A tyrosine projecting from a helix, with a broad ring for packing and a hydroxyl for hydrogen bonding, is the most distinctive residue of this site on a putative Fis-like DNA-binding protein from bacteria. Around it lie hydrophobic side chains, glutamines and several acidic residues.

Target sequence: MSRAEILLQSPAANDESMEGGSHPQHSGQGQSLRDSVTVAVGNYLEELDGQMPTDVYQMVLAQLEAPLLEQIMAYTRNNQTKASIMLGLNRGTLRKKLKQYNLLDADA

The binder is a nanobody, numbered sequentially along its chain rather than by an antibody scheme.

Starting sequence: QVQLQESGGGLVQPGGSLRLSCAASGTIVSLSHMGWYRQAPGKERELVASISGGSSIKYAESVEGRFTISRDNVKNTLYLQMNSLKPEDTAMYYCRDIFFNSWGQGTQVTVSS

Computed backbone of the complex, before any changes:
């Protein structure tokens, strides 16, 4: 279907080359965060087809920050103090980012 | 993630116009790289138009000069202005966030003679 569906296959799961030990490796571990970003950005760049975006850095950063904040806020049950400690951000910085991504009192 | 909802489809005579809207909601509120796709009965889904974060725009040859993609980052809405509609433009039209690979549910456009 789309190139993004191809992206979501687990390419790291196809590498069985250098494992000498008998690891039962096929448990459904997802691809690493690094690999996920690499594949997503690569496929995005392949879909540009001559277009010249000027915001790729901020776009990719936002796509990482938003789910990070969502998960940490869910984990702390919306406790901003605990979330700020876990993230290593001061509370004011956390609140600004939550507002930026519509996670602070957002209706969406 | 971003949630996408299309609207503005309908029945129109050849030569007529429609304006499709795609409202975006969710964690990221600015539209970055977005596209309109369509799928006619018995055909594969195809790109109609896309607009990048730098506002670079691409159109399918079949619609260039007749369709205009635009977005309003204040309203978080993507638009497709469709002029000089032809029967072959009949399709289900989908909005897509290209980086997130998120799709709307589609809006039907029917151009009948």
């Amino acid at each position: 279907m789309s190139r993004a569906e191809i992206l979501l296959q687990s390419p790291a799961a196809n590498d069985e080359s250098m494992e000498g030990g008998s690891h039962p490796q096929h448990s459904g571990q997802g691809q690493s965060l690094r690999d996920s970003v690499t594949v997503a950005v690569g496929n995005y760049l392949e879909e540009l087809d001559g277009q010249m975006p000027t915001d790729v850095y901020q776009m990719v950063l936002a796509q990482l920050e938003a789910p990070l904040l969502e998960q940490i806020m869910a984990y702390t049950r919306n406790n901003q103090t605990k979330a700020s400690i876990m993230l290593g951000l001061n509370r004011g910085t956390l609140r600004k980012k939550l507002k930026q991504y519509n996670l602070l009192d957002a209706d969406a | 993630q971003v949630q996408l909802q299309e609207s503005g489809g309908g029945l129109v005579q050849p030569g007529g116009s429609l304006r499709l809207s795609c409202a975006a909601s969710g964690t990221i509120v600015s539209l970055s790289h977005m596209g309109w796709y369509r799928q006619a009965p018995g055909k594969e889904r195809e790109l109609v138009a896309s607009i990048s974060g730098g506002s670079s725009i691409k159109y399918a040859e079949s619609v260039e000069g007749r369709f205009t993609i635009s977005r309003d980052n204040v309203k978080n809405t993507l638009y497709l202005q469709m002029n000089s509609l032809k029967p072959e433009d009949t399709a289900m039209y989908y909005c897509r966030d290209i980086f997130f690979n998120s799709w709307g549910q589609g809006t039907q456009v029917t151009v009948s003679s």

All structures and binding effects here are inferred by computation, not observed. Each variant is compared with the reference, the best design so far. The first reference is the starting nanobody, which has no reliably modelled position on the target.

## Variant 1: N101M

N101M, in the binder's CDR3, leaves predicted binding about the same. Neither the polar asparagine nor the hydrophobic methionine gives a trustworthy complex, so there are no contacts to compare. The reference stays.

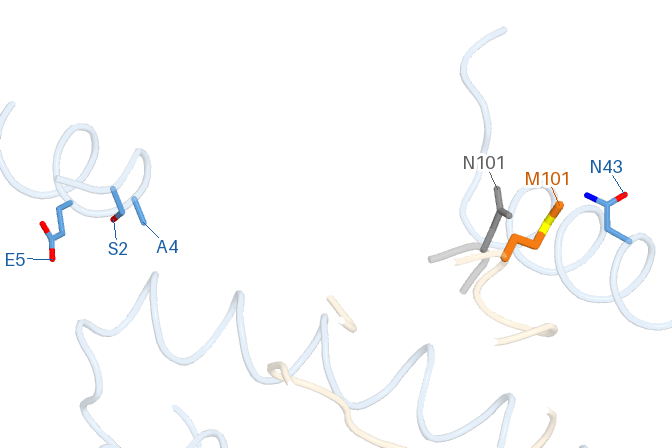
Binder N101M with target S2, A4, E5 and N43; in close-ups the old side chain is gray, the new one orange and the target's residues blue. Throughout, dashed lines are the polar contacts of just the one model drawn; the text follows the consensus of the predictions, so the two can differ.

## Variant 2: F99W

F99W, also in CDR3, is predicted to strengthen binding. The nanobody now settles into a defined position, with W99 against target Y44, V56, M59 and V60. The larger ring plausibly anchors it by covering this hydrophobic patch. This variant becomes the reference.

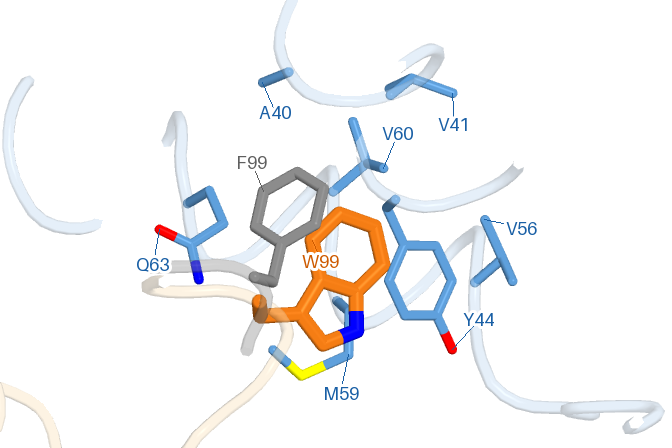
Binder F99W with target A40, V41, Y44, V56, M59, V60 and Q63.

## Variant 3: S30M, S32G, S52R, G53I

With S30M and S32G in CDR1 and S52R and G53I in CDR2, predicted binding is far weaker, and the docking becomes uncertain. In the reference, binder S30 and S32 lie against target M59, and S32 hydrogen-bonds to target D55. Binder S52 rests on target Q51 and P53, while binder G53 grazes the same loop. Losing the serine hydroxyl at 32 or crowding CDR2 could each be responsible.

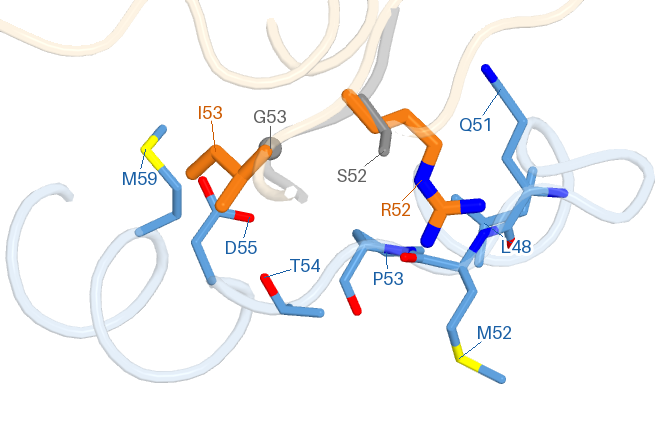
Binder S52R and G53I, laid onto the earlier design's pose, with target L48, Q51, M52, P53, T54, D55 and M59.

## Variant 4: S32T, G54A, I57V, F100Y

S32T, G54A, I57V and F100Y together are predicted to diminish binding sharply. Although each is chemically modest, no dependable complex remains. Beforehand, binder S32 bonds to target D55, binder F100 leans on target Q63, and binder G54 and I57 only brush the target's loop. This variant alone cannot single out a cause.

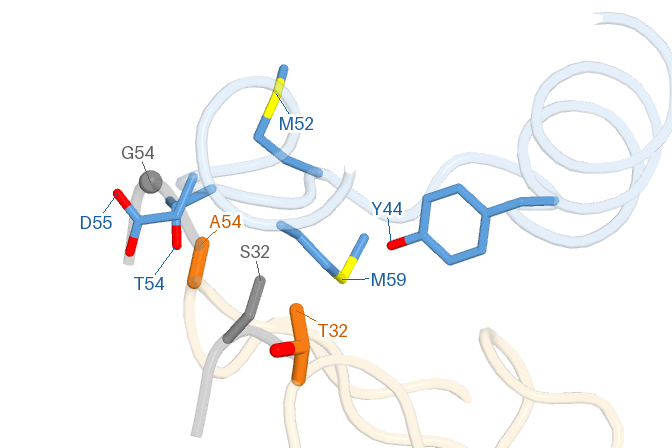
Binder S32T and G54A with target Y44, M52, T54, D55 and M59.

## Variant 5: G54S

G54S alone, in CDR2, is far inferior by the score and leaves the nanobody without a clear placement. Binder G54 only skims target P53 and T54, so lost packing explains little. Glycine permits backbone angles that other residues resist, and the loop may need that freedom.

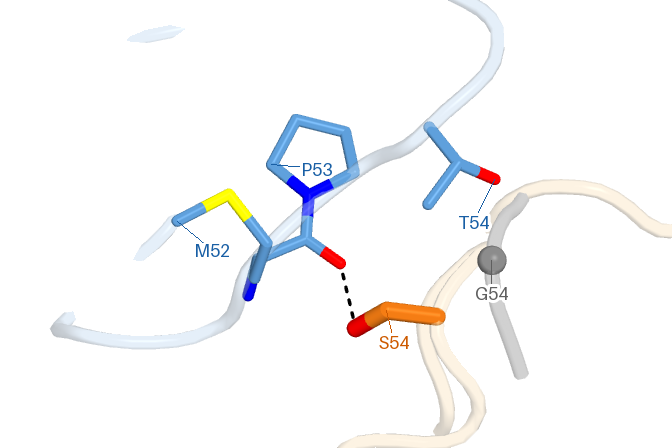
Binder G54S with target M52, P53 and T54.

## Variant 6: S52F

The CDR2 substitution S52F is predicted to be very harmful. The small binder serine fits against target Q51 and P53, whereas with phenylalanine no convincing arrangement emerges. There is probably too little room for a ring between the two loops.

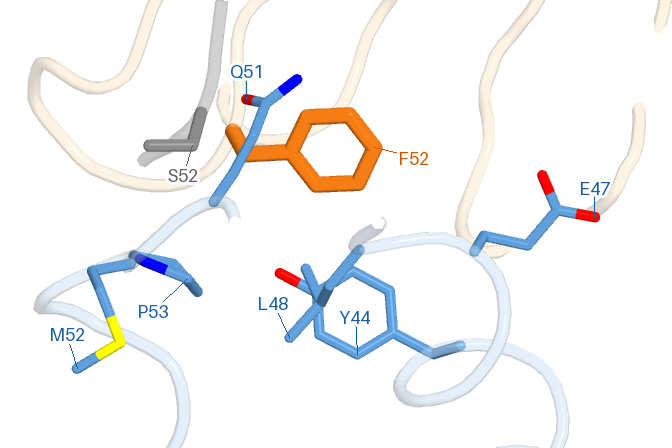
Binder S52F with target Y44, E47, L48, Q51, M52 and P53.

## Variant 7: G54A

G54A by itself is predicted to weaken binding greatly, and the defined docking again disappears. A single methyl group near target P53 and T54 is enough, and could account for variant 4. Since alanine and serine both fail, the likely problem is having any side chain here, whatever its polarity.

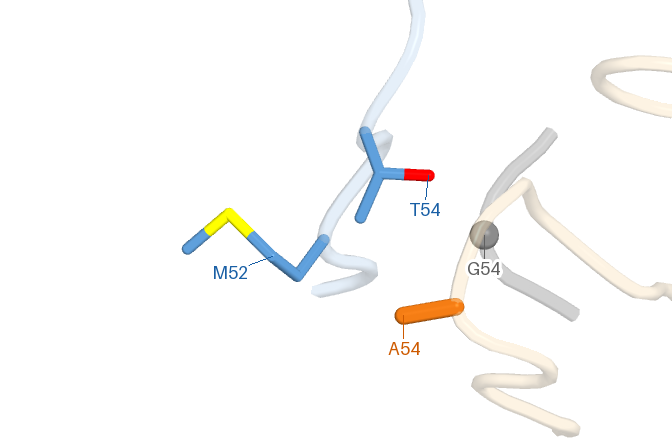
Binder G54A with target M52 and T54.

## Variant 8: S30K, L31Y, W99F, F100L

S30K and L31Y in CDR1, joined by W99F and F100L in CDR3, are predicted to boost binding. The nanobody shifts on the target. Where binder L31 had no lasting contact, Y31 packs against target Q58, A62, Q100 and Y101 and hydrogen-bonds to target Q100, including its backbone. Binder F99 gives up target V56 but keeps Y44, M59 and V60 and adds A40, V41 and Q63. Binder L100 takes over the packing on target Q63.

There are losses too: binder K30 and S32 no longer pack on target M59, S32 loses its bond to target D55, and binder I28 leaves target A66. No single substitution can take the credit, and all four pass into the new reference.

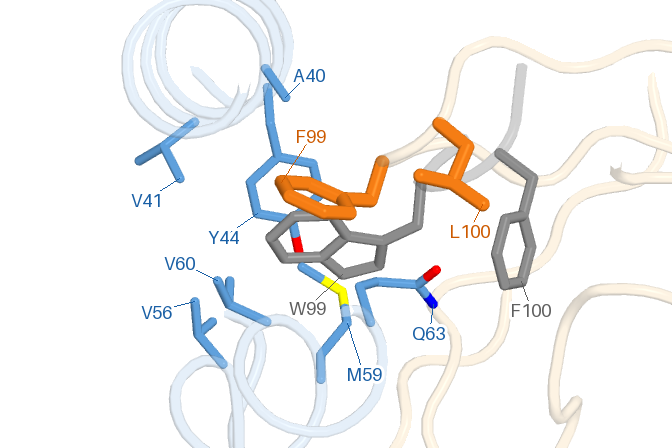
Binder W99F and F100L with target A40, V41, Y44, V56, M59, V60 and Q63.

## Variant 9: Y31D

Predicted binding is weaker with Y31D in CDR1. The tyrosine's packing and its bonds to target Q100 vanish, and the aspartate merely grazes target D55 and M59. A negative charge near the acidic D55 is plausibly unfavorable, and a new bond from the binder's G53 backbone to that residue does not compensate.

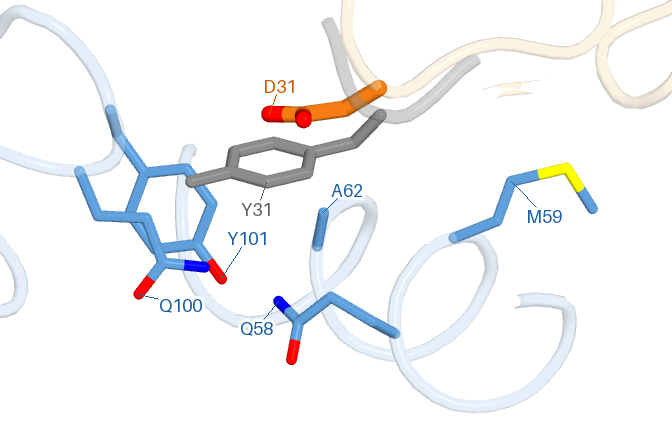
Binder Y31D with target Q58, M59, A62, Q100 and Y101.

## Variant 10: K30S, Y31L, S32A, S52T

K30S, Y31L and S32A in CDR1, with S52T in CDR2, are predicted to be harmless but bring no gain. Binder L31 retains only the packing on target Y101. Binder position 30 still has no stable partner, position 32 still brushes target M59, and T52 trades packing on target P53 for glancing contact with P53 and D55. The tyrosine's hydrogen bonds seem dispensable in this combination. The reference stands.

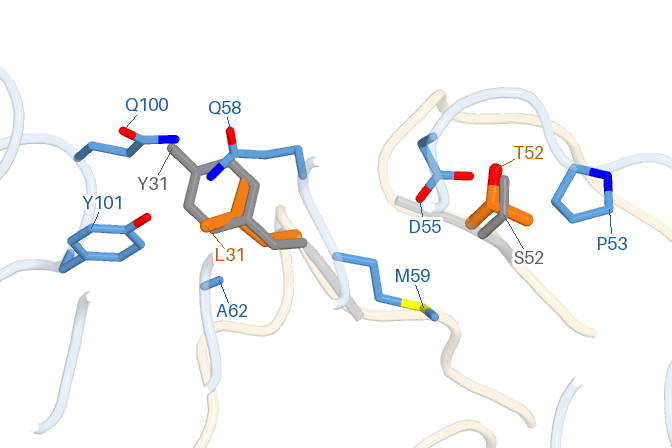
Binder Y31L and S52T with target P53, D55, Q58, M59, A62, Q100 and Y101.

## Variant 11: F99D

F99D, in CDR3, is inferior by the score. The nanobody docks differently, with D99 packing on target A62 and hydrogen-bonding to target Q63 and, through backbone, to target Q100. It abandons the patch of target A40, V41, Y44, M59 and V60, presumably because burying a carboxylate there is costly. The new polar bonds do not make up for the ring.

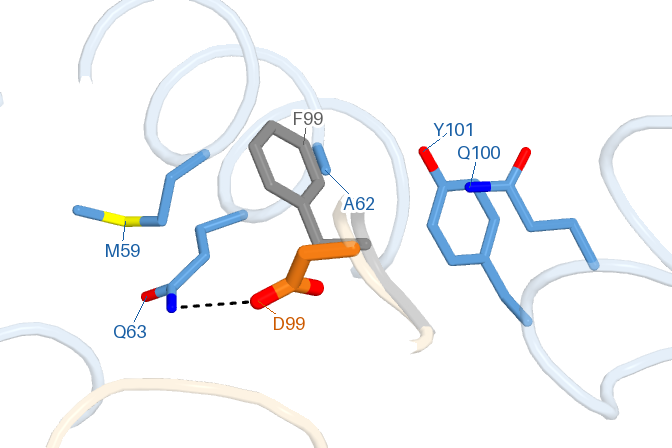
Binder F99D, with the old binder laid onto the new pose, and target M59, A62, Q63, Q100 and Y101.

## Variant 12: G54P, K58G, R96A, F99Y

G54P and K58G in CDR2, plus R96A and F99Y in CDR3, make predicted binding much weaker, with no credible docking. They remove the side chain of binder K58 from target Q51, and the salt bridge from binder R96 to target E47. They also add a hydroxyl to the ring on the hydrophobic patch and put rigid proline at binder position 54. The proline is suspect given variants 5 and 7, but the effects cannot be separated.

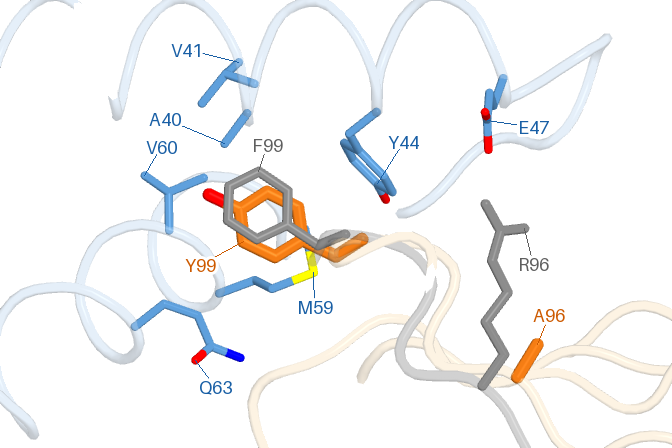
Binder F99Y and R96A with target A40, V41, Y44, E47, M59, V60 and Q63.

## Variant 13: V29F

V29F, in CDR1, is predicted to be helpful. Neither side chain holds a contact with the target, yet other binder residues gain them: I28 packs on target A62, K30 bonds to the backbone of target Q100, and S50 bonds to target Q51. The phenylalanine may act indirectly, by shaping or steadying its loop. This variant is the new reference.

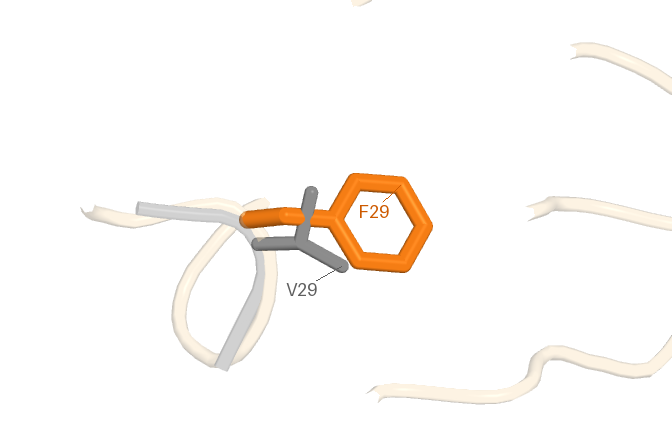
Binder V29F, with no target residue close enough to be drawn.

## Variant 14: G53F, I98W, F99W, L100I

G53F in CDR2, with I98W, F99W and L100I in CDR3, is predicted to diminish binding. Binder F53 keeps the backbone bond to target D55 and adds packing on target D55, Q58 and M59. Binder W98 reaches beyond target Y44 to E47 and L48, while binder Y37 and S52 gain bonds to target E47 and D55, respectively.

However, binder W99 misses target A40 and V41, binder I100 lets go of target Q63, and the contacts gained with V29F disappear. The added bulk may spoil the fit elsewhere, though no one substitution can be blamed.

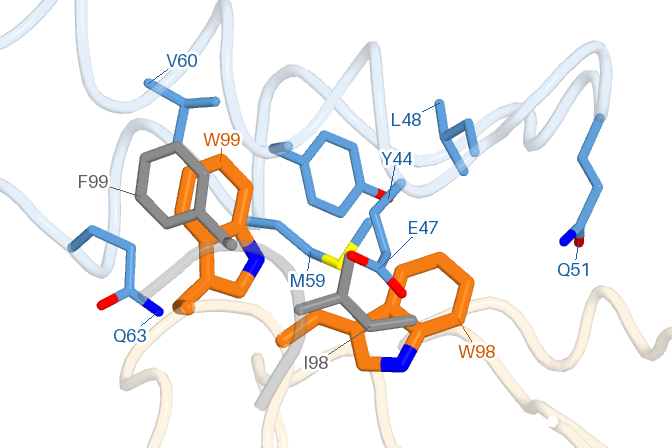
Binder F99W and I98W with target Y44, E47, L48, Q51, M59, V60 and Q63.

## Variant 15: Y31L

Y31L on its own leaves predicted binding essentially unchanged. The leucine packs only on target Q58, and both it and binder K30 lack the earlier bonds to target Q100. Those contacts apparently matter less than they seem to, which suggests that the penalty for Y31D comes from charge or lost hydrophobicity. The reference keeps Y31.

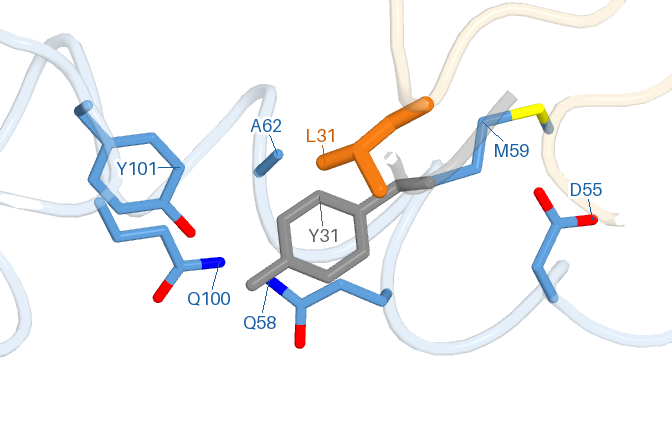
Binder Y31L with target D55, Q58, M59, A62, Q100 and Y101.

## Variant 16: L100T

By the score, L100T in CDR3 is level with the reference. Binder L100 packs on target Q63, which the shorter threonine hardly reaches, so this contact probably contributes little. Leucine is retained.

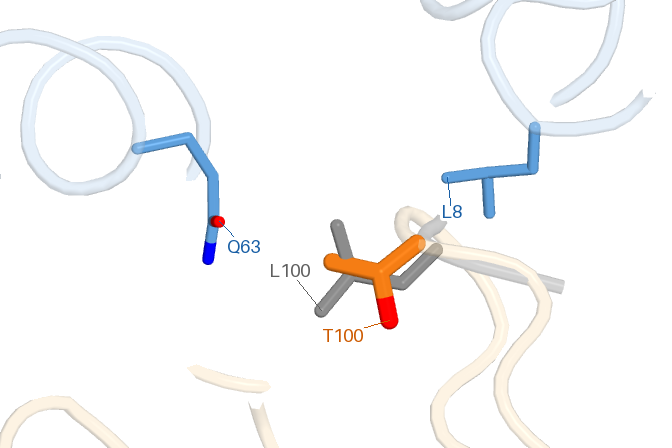
Binder L100T with target L8 and Q63.

## Variant 17: L100W

L100W is predicted to weaken binding. The binder's tryptophan still packs on target Q63 and even adds a hydrogen bond to it, so the contacts do not explain the decline. Its bulk may sit awkwardly in CDR3.

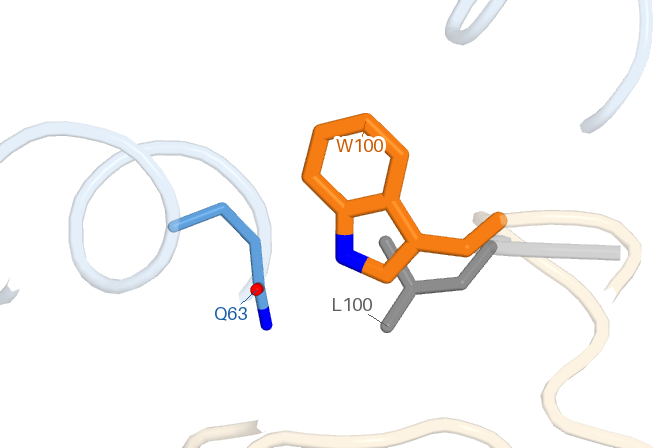
Binder L100W with target Q63.

## Variant 18: S32D, S50Y, I57T, F99M

The combination of S32D, S50Y, I57T and F99M is far inferior by the score, and the nanobody shifts. Binder M99 covers the hydrophobic patch but loses target Q63, which now bonds to binder D32. Binder Y50 exchanges the bond to target Q51 for one to target Y44 and packs on target L48, while binder H33 gains contacts with target D55 and V56.

Meanwhile, binder T57 loses a faint touch on target Q51, binder I28 leaves target A62, and the backbone bonds from binder G53 and S56 to target D55 and Q51 break. Disturbing CDR2's hold on the target loop may outweigh the gains, but no substitution is isolated.

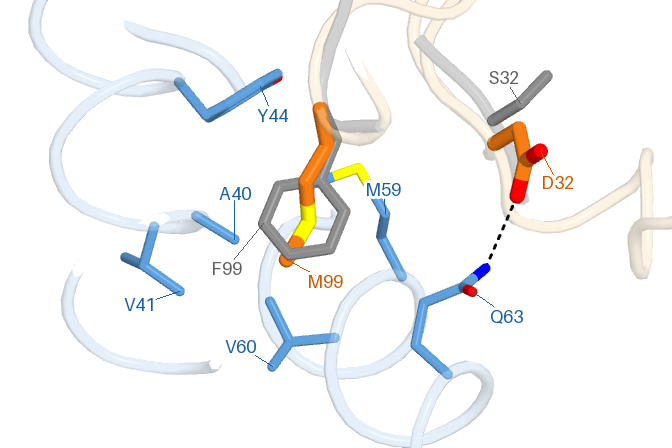
Binder F99M and S32D with target A40, V41, Y44, M59, V60 and Q63.

## The final design

The best design is variant 13, which differs from the start by V29F, S30K, L31Y and F100L. Its predicted binding is far stronger than the starting nanobody's, although the modelled interface is only moderately confident.

Final sequence: QVQLQESGGGLVQPGGSLRLSCAASGTIFKYSHMGWYRQAPGKERELVASISGGSSIKYAESVEGRFTISRDNVKNTLYLQMNSLKPEDTAMYYCRDIFLNSWGQGTQVTVSS

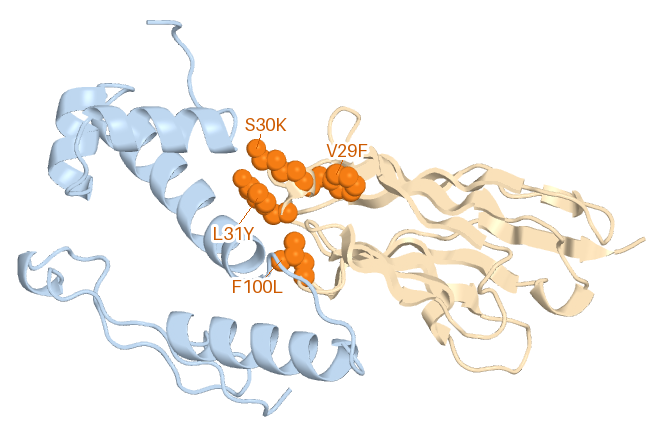
The whole final complex, with the target pale blue, the binder pale orange and the side chains that differ from the start as orange spheres.

The predictions favor a hydrophobic ring at binder position 99, covering target A40, V41, Y44, M59, V60 and Q63. Tryptophan helps in the starting background, while the best design uses phenylalanine. Binder I98 and H33 also pack on target Y44, and H33 hydrogen-bonds to it.

Beside this core, the modelled interface is polar. Binder R96 and K58 form salt bridges with target E47 and D49, binder S50 and S56 bond to target Q51, and the backbones of binder G53 and G54 bond to target D55. Most of these are not tested singly. In CDR1, binder I28, K30 and Y31 engage the target around A62, Q100 and Y101, apparently supported by phenylalanine at binder position 29.

For the binder, the predictions favor glycine at 54, a small side chain at 52, tyrosine or leucine at 31, and a modest side chain such as leucine or threonine at 100. They argue against aspartate at 31 or 99, phenylalanine at 52, tryptophan at 100 and even a small side chain in place of G54.